Student: How can a small protein grip a site that mixes charged and greasy side chains, when burying a charge strips away its water?

The target is a bacterial dTTP/UTP pyrophosphatase: MILASKSPRRKALLEELKWEFLVVEANIDEDRPAHLVKKEHAEYLSIKKAAAILIDSERDIVVAADTVVYLGESHLGKPENLPEARTMLNSLSGKRHEVITGVTMRTLRRTITFSCVTEVQFAILSKDDIETYIEEYNPYDKAGSYGIQELITPDGERIGPLKIDKVVGSYTNVMGLPINELQGEMKGFSIPK

The starting minibinder, 63 residues long: QRERERERRRRRREFRQFLREVQFRLFRGMIIAKIFGDEELYEILRKMLRALRELRREFRRRR

The predicted pose of the binder on its target:
């Protein structure tokens, strides 16, 4: 298995499944056709990442993923600096947003793509809590300027300075790889007949 | 004074990064426990994360 991602969170999630894999960076242009939004945006990029990996054995399986954050129709990428991170977290305050991961599995003979959507709702966030979070966690490598693993446990216990009121859907999807869904798809994808 | 303040800021940044790494490692353990259905281990790790949150709050107060 080849993981087409350098994401530390995705690597950590796969390592916990005890799957044997190599990490190969998929260096792609992340431009997309402007009409591809939400699920189509994430799926398109996951397909492009998977296609960029060279394979030559029938036993090679490439797994690629791409995670996007949407507040309504607005795409929230990774913040480049403190003002941008502050702006993103202020915009998410008191609102529901979608975290969407597209996943592509590819062999020489087949390609399967799926997506997973998780809804996350922040409480009203104070200016002080936003500043504390940015200073303590450096969220510049995260879409939407936050990591769910720093804020709330899978069973709903608050552990960080930004209060999350509701999570609907896969928790690991928000981390960048919907593990349960991937396990289910891999089972059907790799079943010998 | 200025030199000592720069050094103090550097040490504080380094310790914050250490705490972030510890939190991530504890969180990885919780994911393992959940995947294997080990409720007892999950609860232990959850309590450790709670304690770590209190530690991080205390560290902020000691600026």
């Amino acid at each position: 298995m080849i993981l087409a991602s350098k994401s530390p969170r995705r690597k950590a999630l796969l390592e916990e499944l005890k799957w044997e894999f190599l990490v190969v960076e998929a260096n792609i242009d992340e431009d997309r056709p402007a009409h591809l939004v939400k699920k189509e945006h994430a799926e398109y990029l996951s397909i492009k990442k998977a296609a960029a990996i060279l394979i030559d054995s029938e036993r090679d399986i490439v797994v690629a993923a791409d995670t996007v954050v949407y507040l309504g129709e607005s795409h929230l990428g990774k913040p480049e600096n403190l003002p941008e991170a502050r702006t993103m977290l202020n915009s998410l305050s008191g609102k529901r947003h979608e975290v969407i991961t597209g996943v592509t599995m590819r062999t020489l003979r087949r390609t399967i793509t799926f997506s997973c959507v998780t809804e996350v709702q922040f409480a009203i966030l104070s200016k002080d809590d936003i500043e504390t979070y940015i200073e303590e966690y450096n969220p510049y490598d995260k879409a939407g300027s936050y990591g769910i693993q720093e804020l709330i446990t899978p069973d709903g216990e608050r552990i960080g300075p930004l209060k999350i009121d509701k999570v609907v859907g896969s928790y690991t999807n928000v981390m960048g790889l919907p593990i349960n869904e991937l396990q289910g798809e891999m089972k059907g994808f790799s079943i010998p007949k | 004074q200025r030199e000592r303040e720069r050094e103090r800021r550097r040490r504080r940044r380094e310790f914050r990064q250490f705490l972030r790494e510890v939190q991530f490692r504890l969180f990885r353990g919780m994911i393992i426990a959940k995947i294997f259905g080990d409720e007892e281990l999950y609860e232990i790790l959850r309590k450790m994360l709670r304690a770590l949150r209190e530690l991080r709050r205390e560290f902020r107060r000691r600026r």

Tutor: We can compare mutations, each made on the best design so far, the parent sequence. Nothing here has been made or tested; structures and binding effects alike are predictions.

Student: Up, down, or flat: predicted binding after Arg56Ile in the binder's second helix?

Tutor: The starting design has no reliable docking position, so its residues have no assignable partners. Down, and this variant is no easier to place.

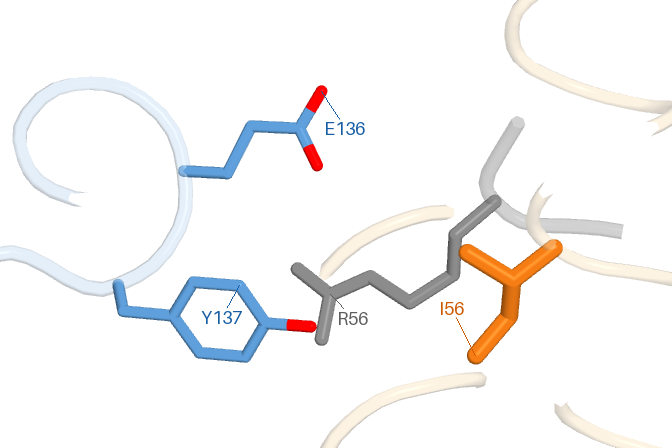
Arg56Ile near target Glu136 and Tyr137, with the old side chain gray, the new one orange and target residues blue. Dashes in these pictures mark polar contacts in a single prediction; the text follows the consensus of the predictions, so the two can differ.

Student: After Arg20Ser+Arg46His, one in each helix, is the binder expected to bind more or less avidly?

Tutor: Less avidly, it seems. The docking remains uncertain, so neither mutation can be singled out.

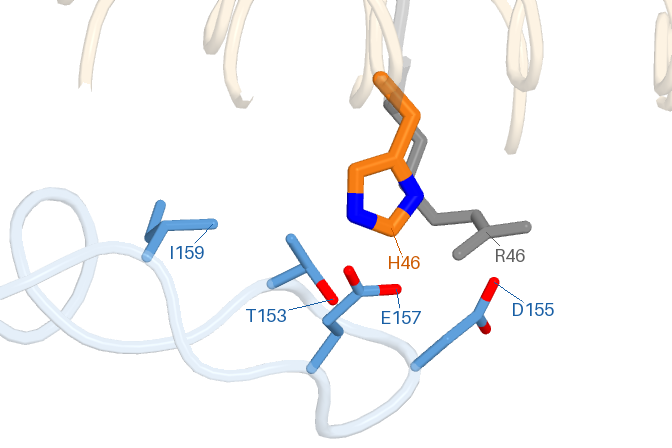
Arg46His with target Thr153, Asp155, Glu157 and Ile159.

Student: What happens if we go with Gln23Arg, in the first helix?

Tutor: Predicted binding gets weaker. The added positive charge brings no settled interface.

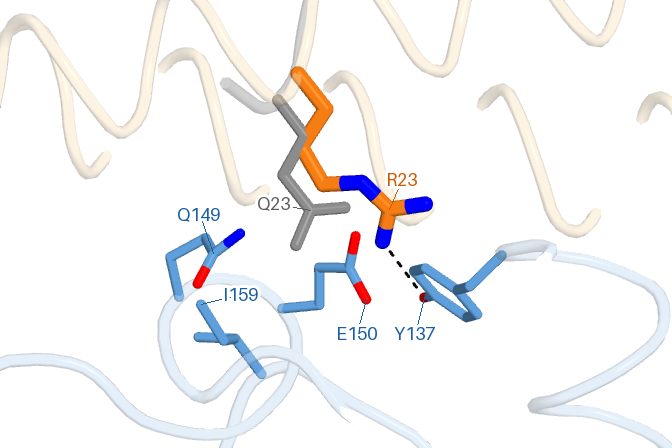
Gln23Arg with target Tyr137, Gln149, Glu150 and Ile159.

Student: Is Arg60Tyr, near the second helix's end, a poorer binder than the parent sequence?

Tutor: Yes, it is predicted to be poorer, with no trustworthy contacts to explain why.

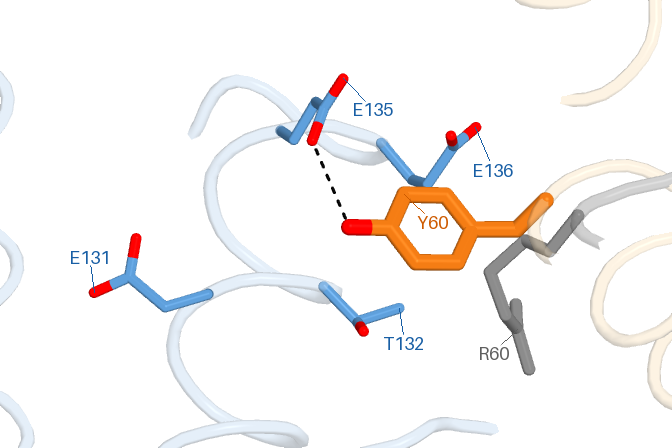
Arg60Tyr with target Glu131, Thr132, Glu135 and Glu136.

Student: Up, down, or flat after Arg16Trp+Arg60Ile?

Tutor: Predicted binding is down. Trading a charge on each helix for a hydrophobic group leaves the placement unresolved.

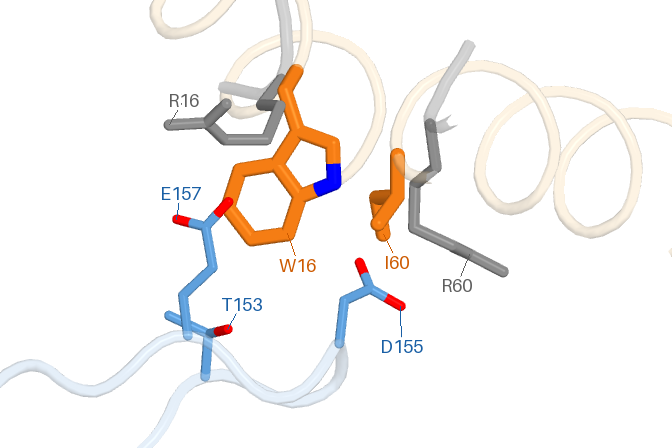
Arg16Trp+Arg60Ile with target Thr153, Asp155 and Glu157, the old binder overlaid on the new pose.

Student: Does Gln23Met bind more or less avidly?

Tutor: Less avidly, the prediction suggests. Methionine gives up glutamine's amide, but without a dependable complex the cause is unclear.

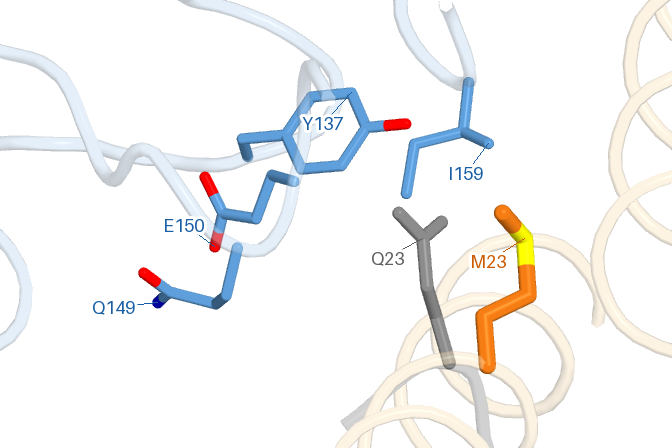
Gln23Met with target Tyr137, Gln149, Glu150 and Ile159.

Student: What happens with Arg20Asn, in the first helix?

Tutor: Predicted binding improves, and a defined complex appears. Asn20 hydrogen-bonds to the backbone of target Glu136 and rests against target Tyr137. Its short amide probably fits this close approach better than a long arginine. Serine is short too, but it came with a second mutation, clouding that comparison. Arg20Asn joins the parent sequence.

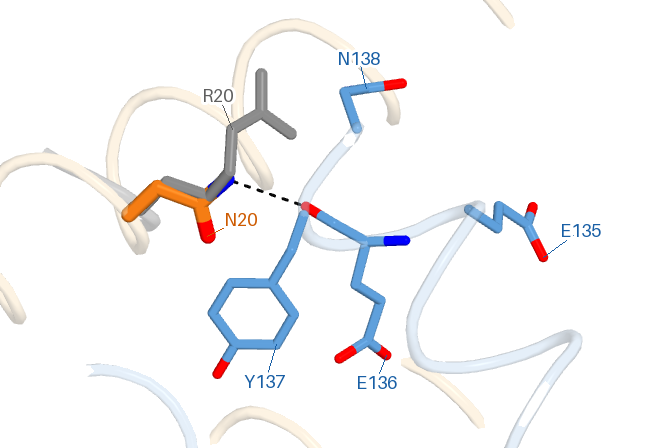
Arg20Asn with target Glu135, Glu136, Tyr137 and Asn138.

Student: Is Arg56Pro poorer than this new parent?

Tutor: Binder Arg56 now forms a salt bridge with target Glu136, and both hydrogen-bonds to and leans on target Tyr137. Yes, the variant is predicted to be much poorer, and the defined complex disappears. Proline cannot supply that charge or hydrogen bond, and may also distort the helix.

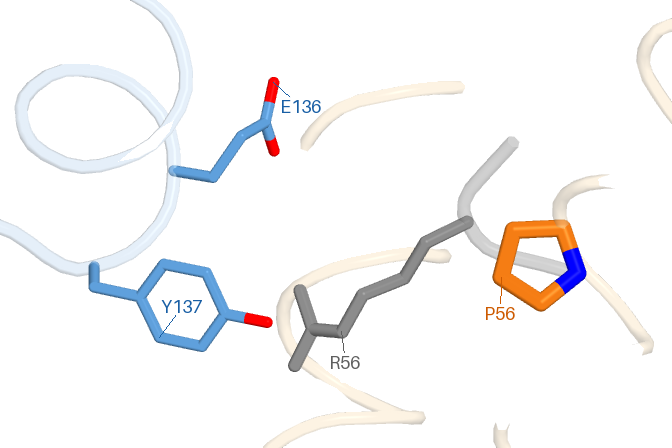
Arg56Pro with target Glu136 and Tyr137.

Student: Up, down, or flat for Arg56Ser, replacing the same arginine?

Tutor: Sharply down in the prediction, again without reliable docking. Serine is less disruptive to a helix, so losing arginine's reach and charge likely matters in itself.

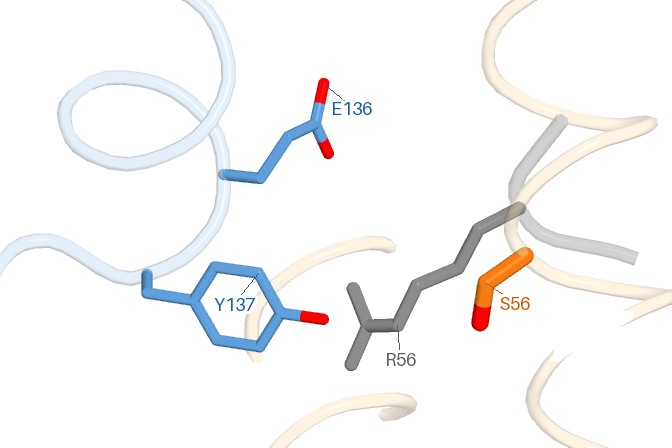
Arg56Ser with target Glu136 and Tyr137.

Student: After Arg53Phe, in the second helix, is binding more or less avid?

Tutor: Binder Arg53 lies against target Arg158 and Ile159, putting two positive charges close together. More avid, by prediction. Phe53 covers both residues and Gly160, probably relieving repulsion while burying a broad nonpolar face. Binder Gln23 and Arg50 gain hydrogen bonds to the target backbone at Glu150 and Arg158, respectively, though binder Phe27 leaves target Pro154. Arg53Phe is carried forward.

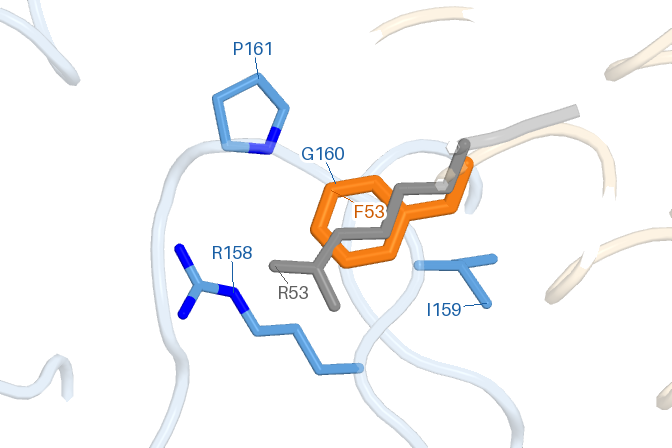
Arg53Phe with target Arg158, Ile159, Gly160 and Pro161.

Student: What happens if we go with Arg56Glu?

Tutor: The arginine still pairs with target Glu136 and Tyr137. Predicted binding gets far weaker, and the binder can no longer be placed with confidence. Glutamate presumably turns attraction to Glu136 into repulsion.

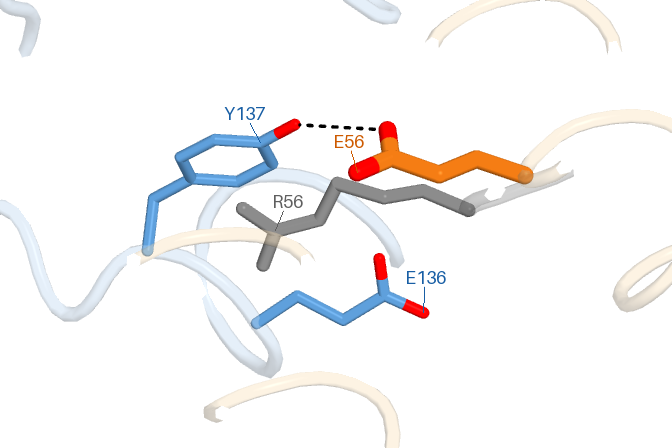
Arg56Glu with target Glu136 and Tyr137.

Student: Is Ile31Thr+Phe53Ile a poorer binder than the parent sequence?

Tutor: Ile31, in the binder's first helix, only grazes target Pro154, while Phe53 spans the target loop from Arg158 to Gly160. Yes, it is modelled as poorer. Thr31 makes only glancing contacts, and Ile53 keeps just Ile159. Despite new packing elsewhere, the backbone hydrogen bonds from Gln23 and Arg50 vanish. Reduced loop coverage is a plausible cause, but the mutations cannot be separated.

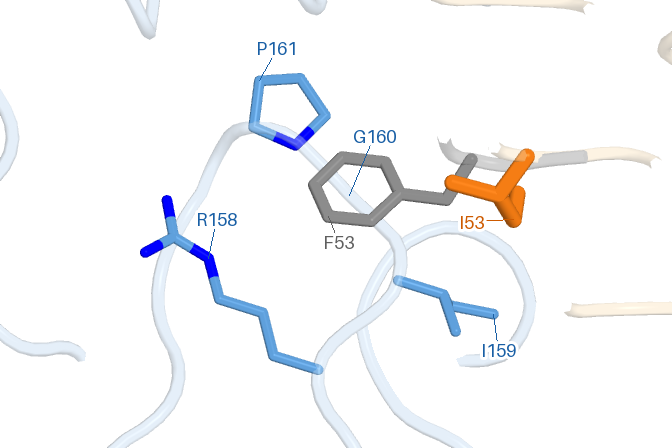
Phe53Ile with target Arg158, Ile159, Gly160 and Pro161.

Student: Up, down, or flat after Phe24Glu+Phe27Leu, both in the first helix?

Tutor: Binder Phe24 touches target Ala12, and Phe27 sits against target Gln149, Tyr171 and Met175. Flat, as computed. Glu24 merely brushes target Arg9 and Gln149, while Leu27 keeps the ring's partners. Binder Arg28 loses its salt bridges to target Glu15 and Glu16, and Arg50 its backbone bond, but binder Ile31 settles onto target Tyr171, Thr172 and Met175, perhaps compensating. The parent sequence stays.

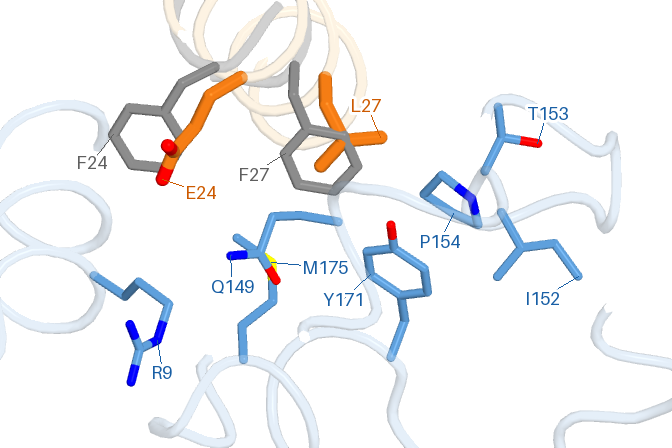
Phe24Glu+Phe27Leu with target Arg9, Gln149, Pro154, Tyr171 and Met175.

Student: After Ile32Arg+Arg46Lys, is binding more or less avid?

Tutor: Binder Ile32, in the first helix, rests on target Glu16; Arg46, in the second, forms salt bridges with target Asp155 and Glu157. Much more avid, the prediction says. Arg32 keeps the Glu16 contact and adds a salt bridge, despite the target's positive Lys18 nearby. Lys46 retains only the Asp155 bridge but lies along Thr153, Asp155 and Glu157. Binder Ile35 also reaches target Ile179. Better charge matching and a closer fit may both contribute, though neither mutation is isolated. Both enter the parent sequence.

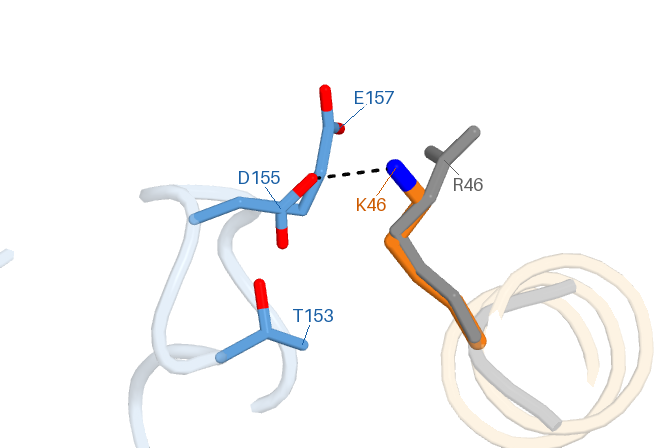
Arg46Lys with target Thr153, Asp155 and Glu157.

Student: What happens with Phe27Thr?

Tutor: The ring still contacts target Gln149, Tyr171 and Met175. Nothing really; predicted binding is roughly unchanged. Thr27 keeps only Tyr171 and some other contacts lapse, but binder Phe24 gains target Arg9, and Ile31 gains target Leu13 and Thr172. As with leucine, neighbors seem to make up for a smaller side chain. Phe27 stays.

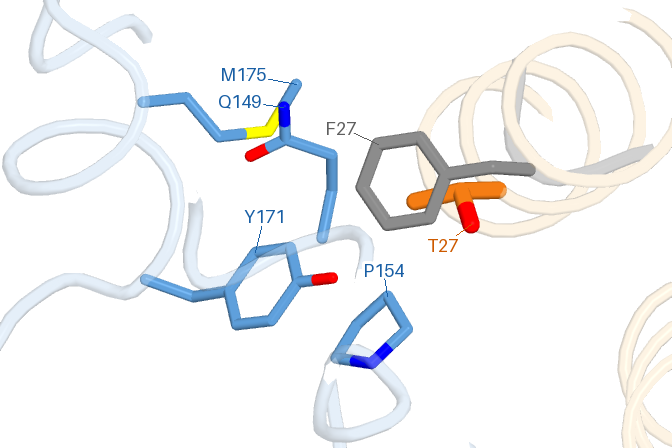
Phe27Thr with target Gln149, Pro154, Tyr171 and Met175.

Student: Is Arg56Met a poorer binder than the parent sequence?

Tutor: Arg56 again starts out holding target Glu136 and Tyr137. Yes, poorer in the prediction, although the complex remains defined. Met56 only skims Tyr137, and binder Gln23 shifts its backbone hydrogen bond from target Glu150 to Ile159. Length alone apparently cannot replace arginine's charged, hydrogen-bonding tip.

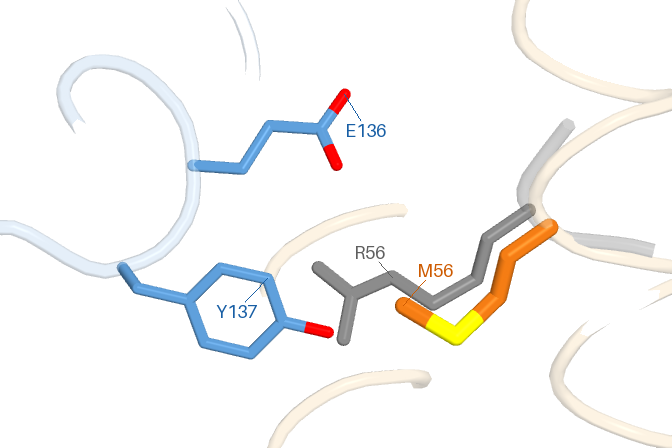
Arg56Met with target Glu136 and Tyr137.

Student: Which design comes out best overall?

Tutor: The one carrying Arg20Asn+Ile32Arg+Arg46Lys+Arg53Phe, with a confidently modelled interface and far better predicted binding than the start: QRERERERRRRRREFRQFLNEVQFRLFRGMIRAKIFGDEELYEILKKMLRALFELRREFRRRR

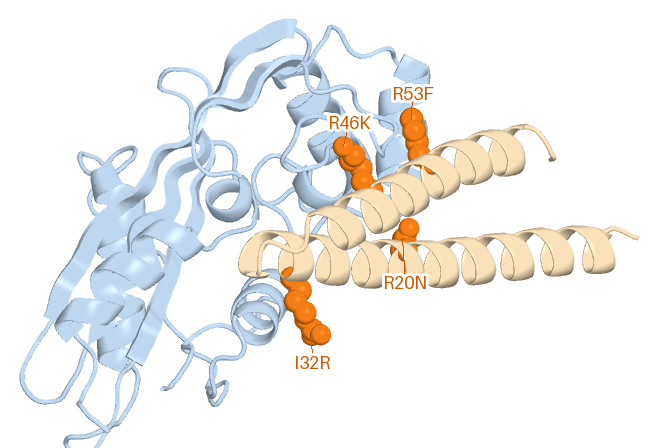
The final complex, target pale blue and binder pale orange, with side chains that differ from the start as orange spheres.

Student: So what does this target want from a binder?

Tutor: The predictions favor charge matched to each patch. At target Glu136 and Tyr137, they favor arginine at binder position 56 and asparagine's short amide at 20, with Arg16, Gln23 and Arg60 making supporting contacts. Positive side chains at binder 32 and 46, supported as a pair, meet target Glu16 and Asp155. The target loop from Arg158 to Gly160 suits a broad, uncharged ring at binder 53. Binder positions 24 and 27 look more forgiving, apparently because neighbors can repack.

The predictions argue against placing a positive side chain at 53 beside target Arg158, and against any tested replacement for Arg56, especially proline, serine or glutamate.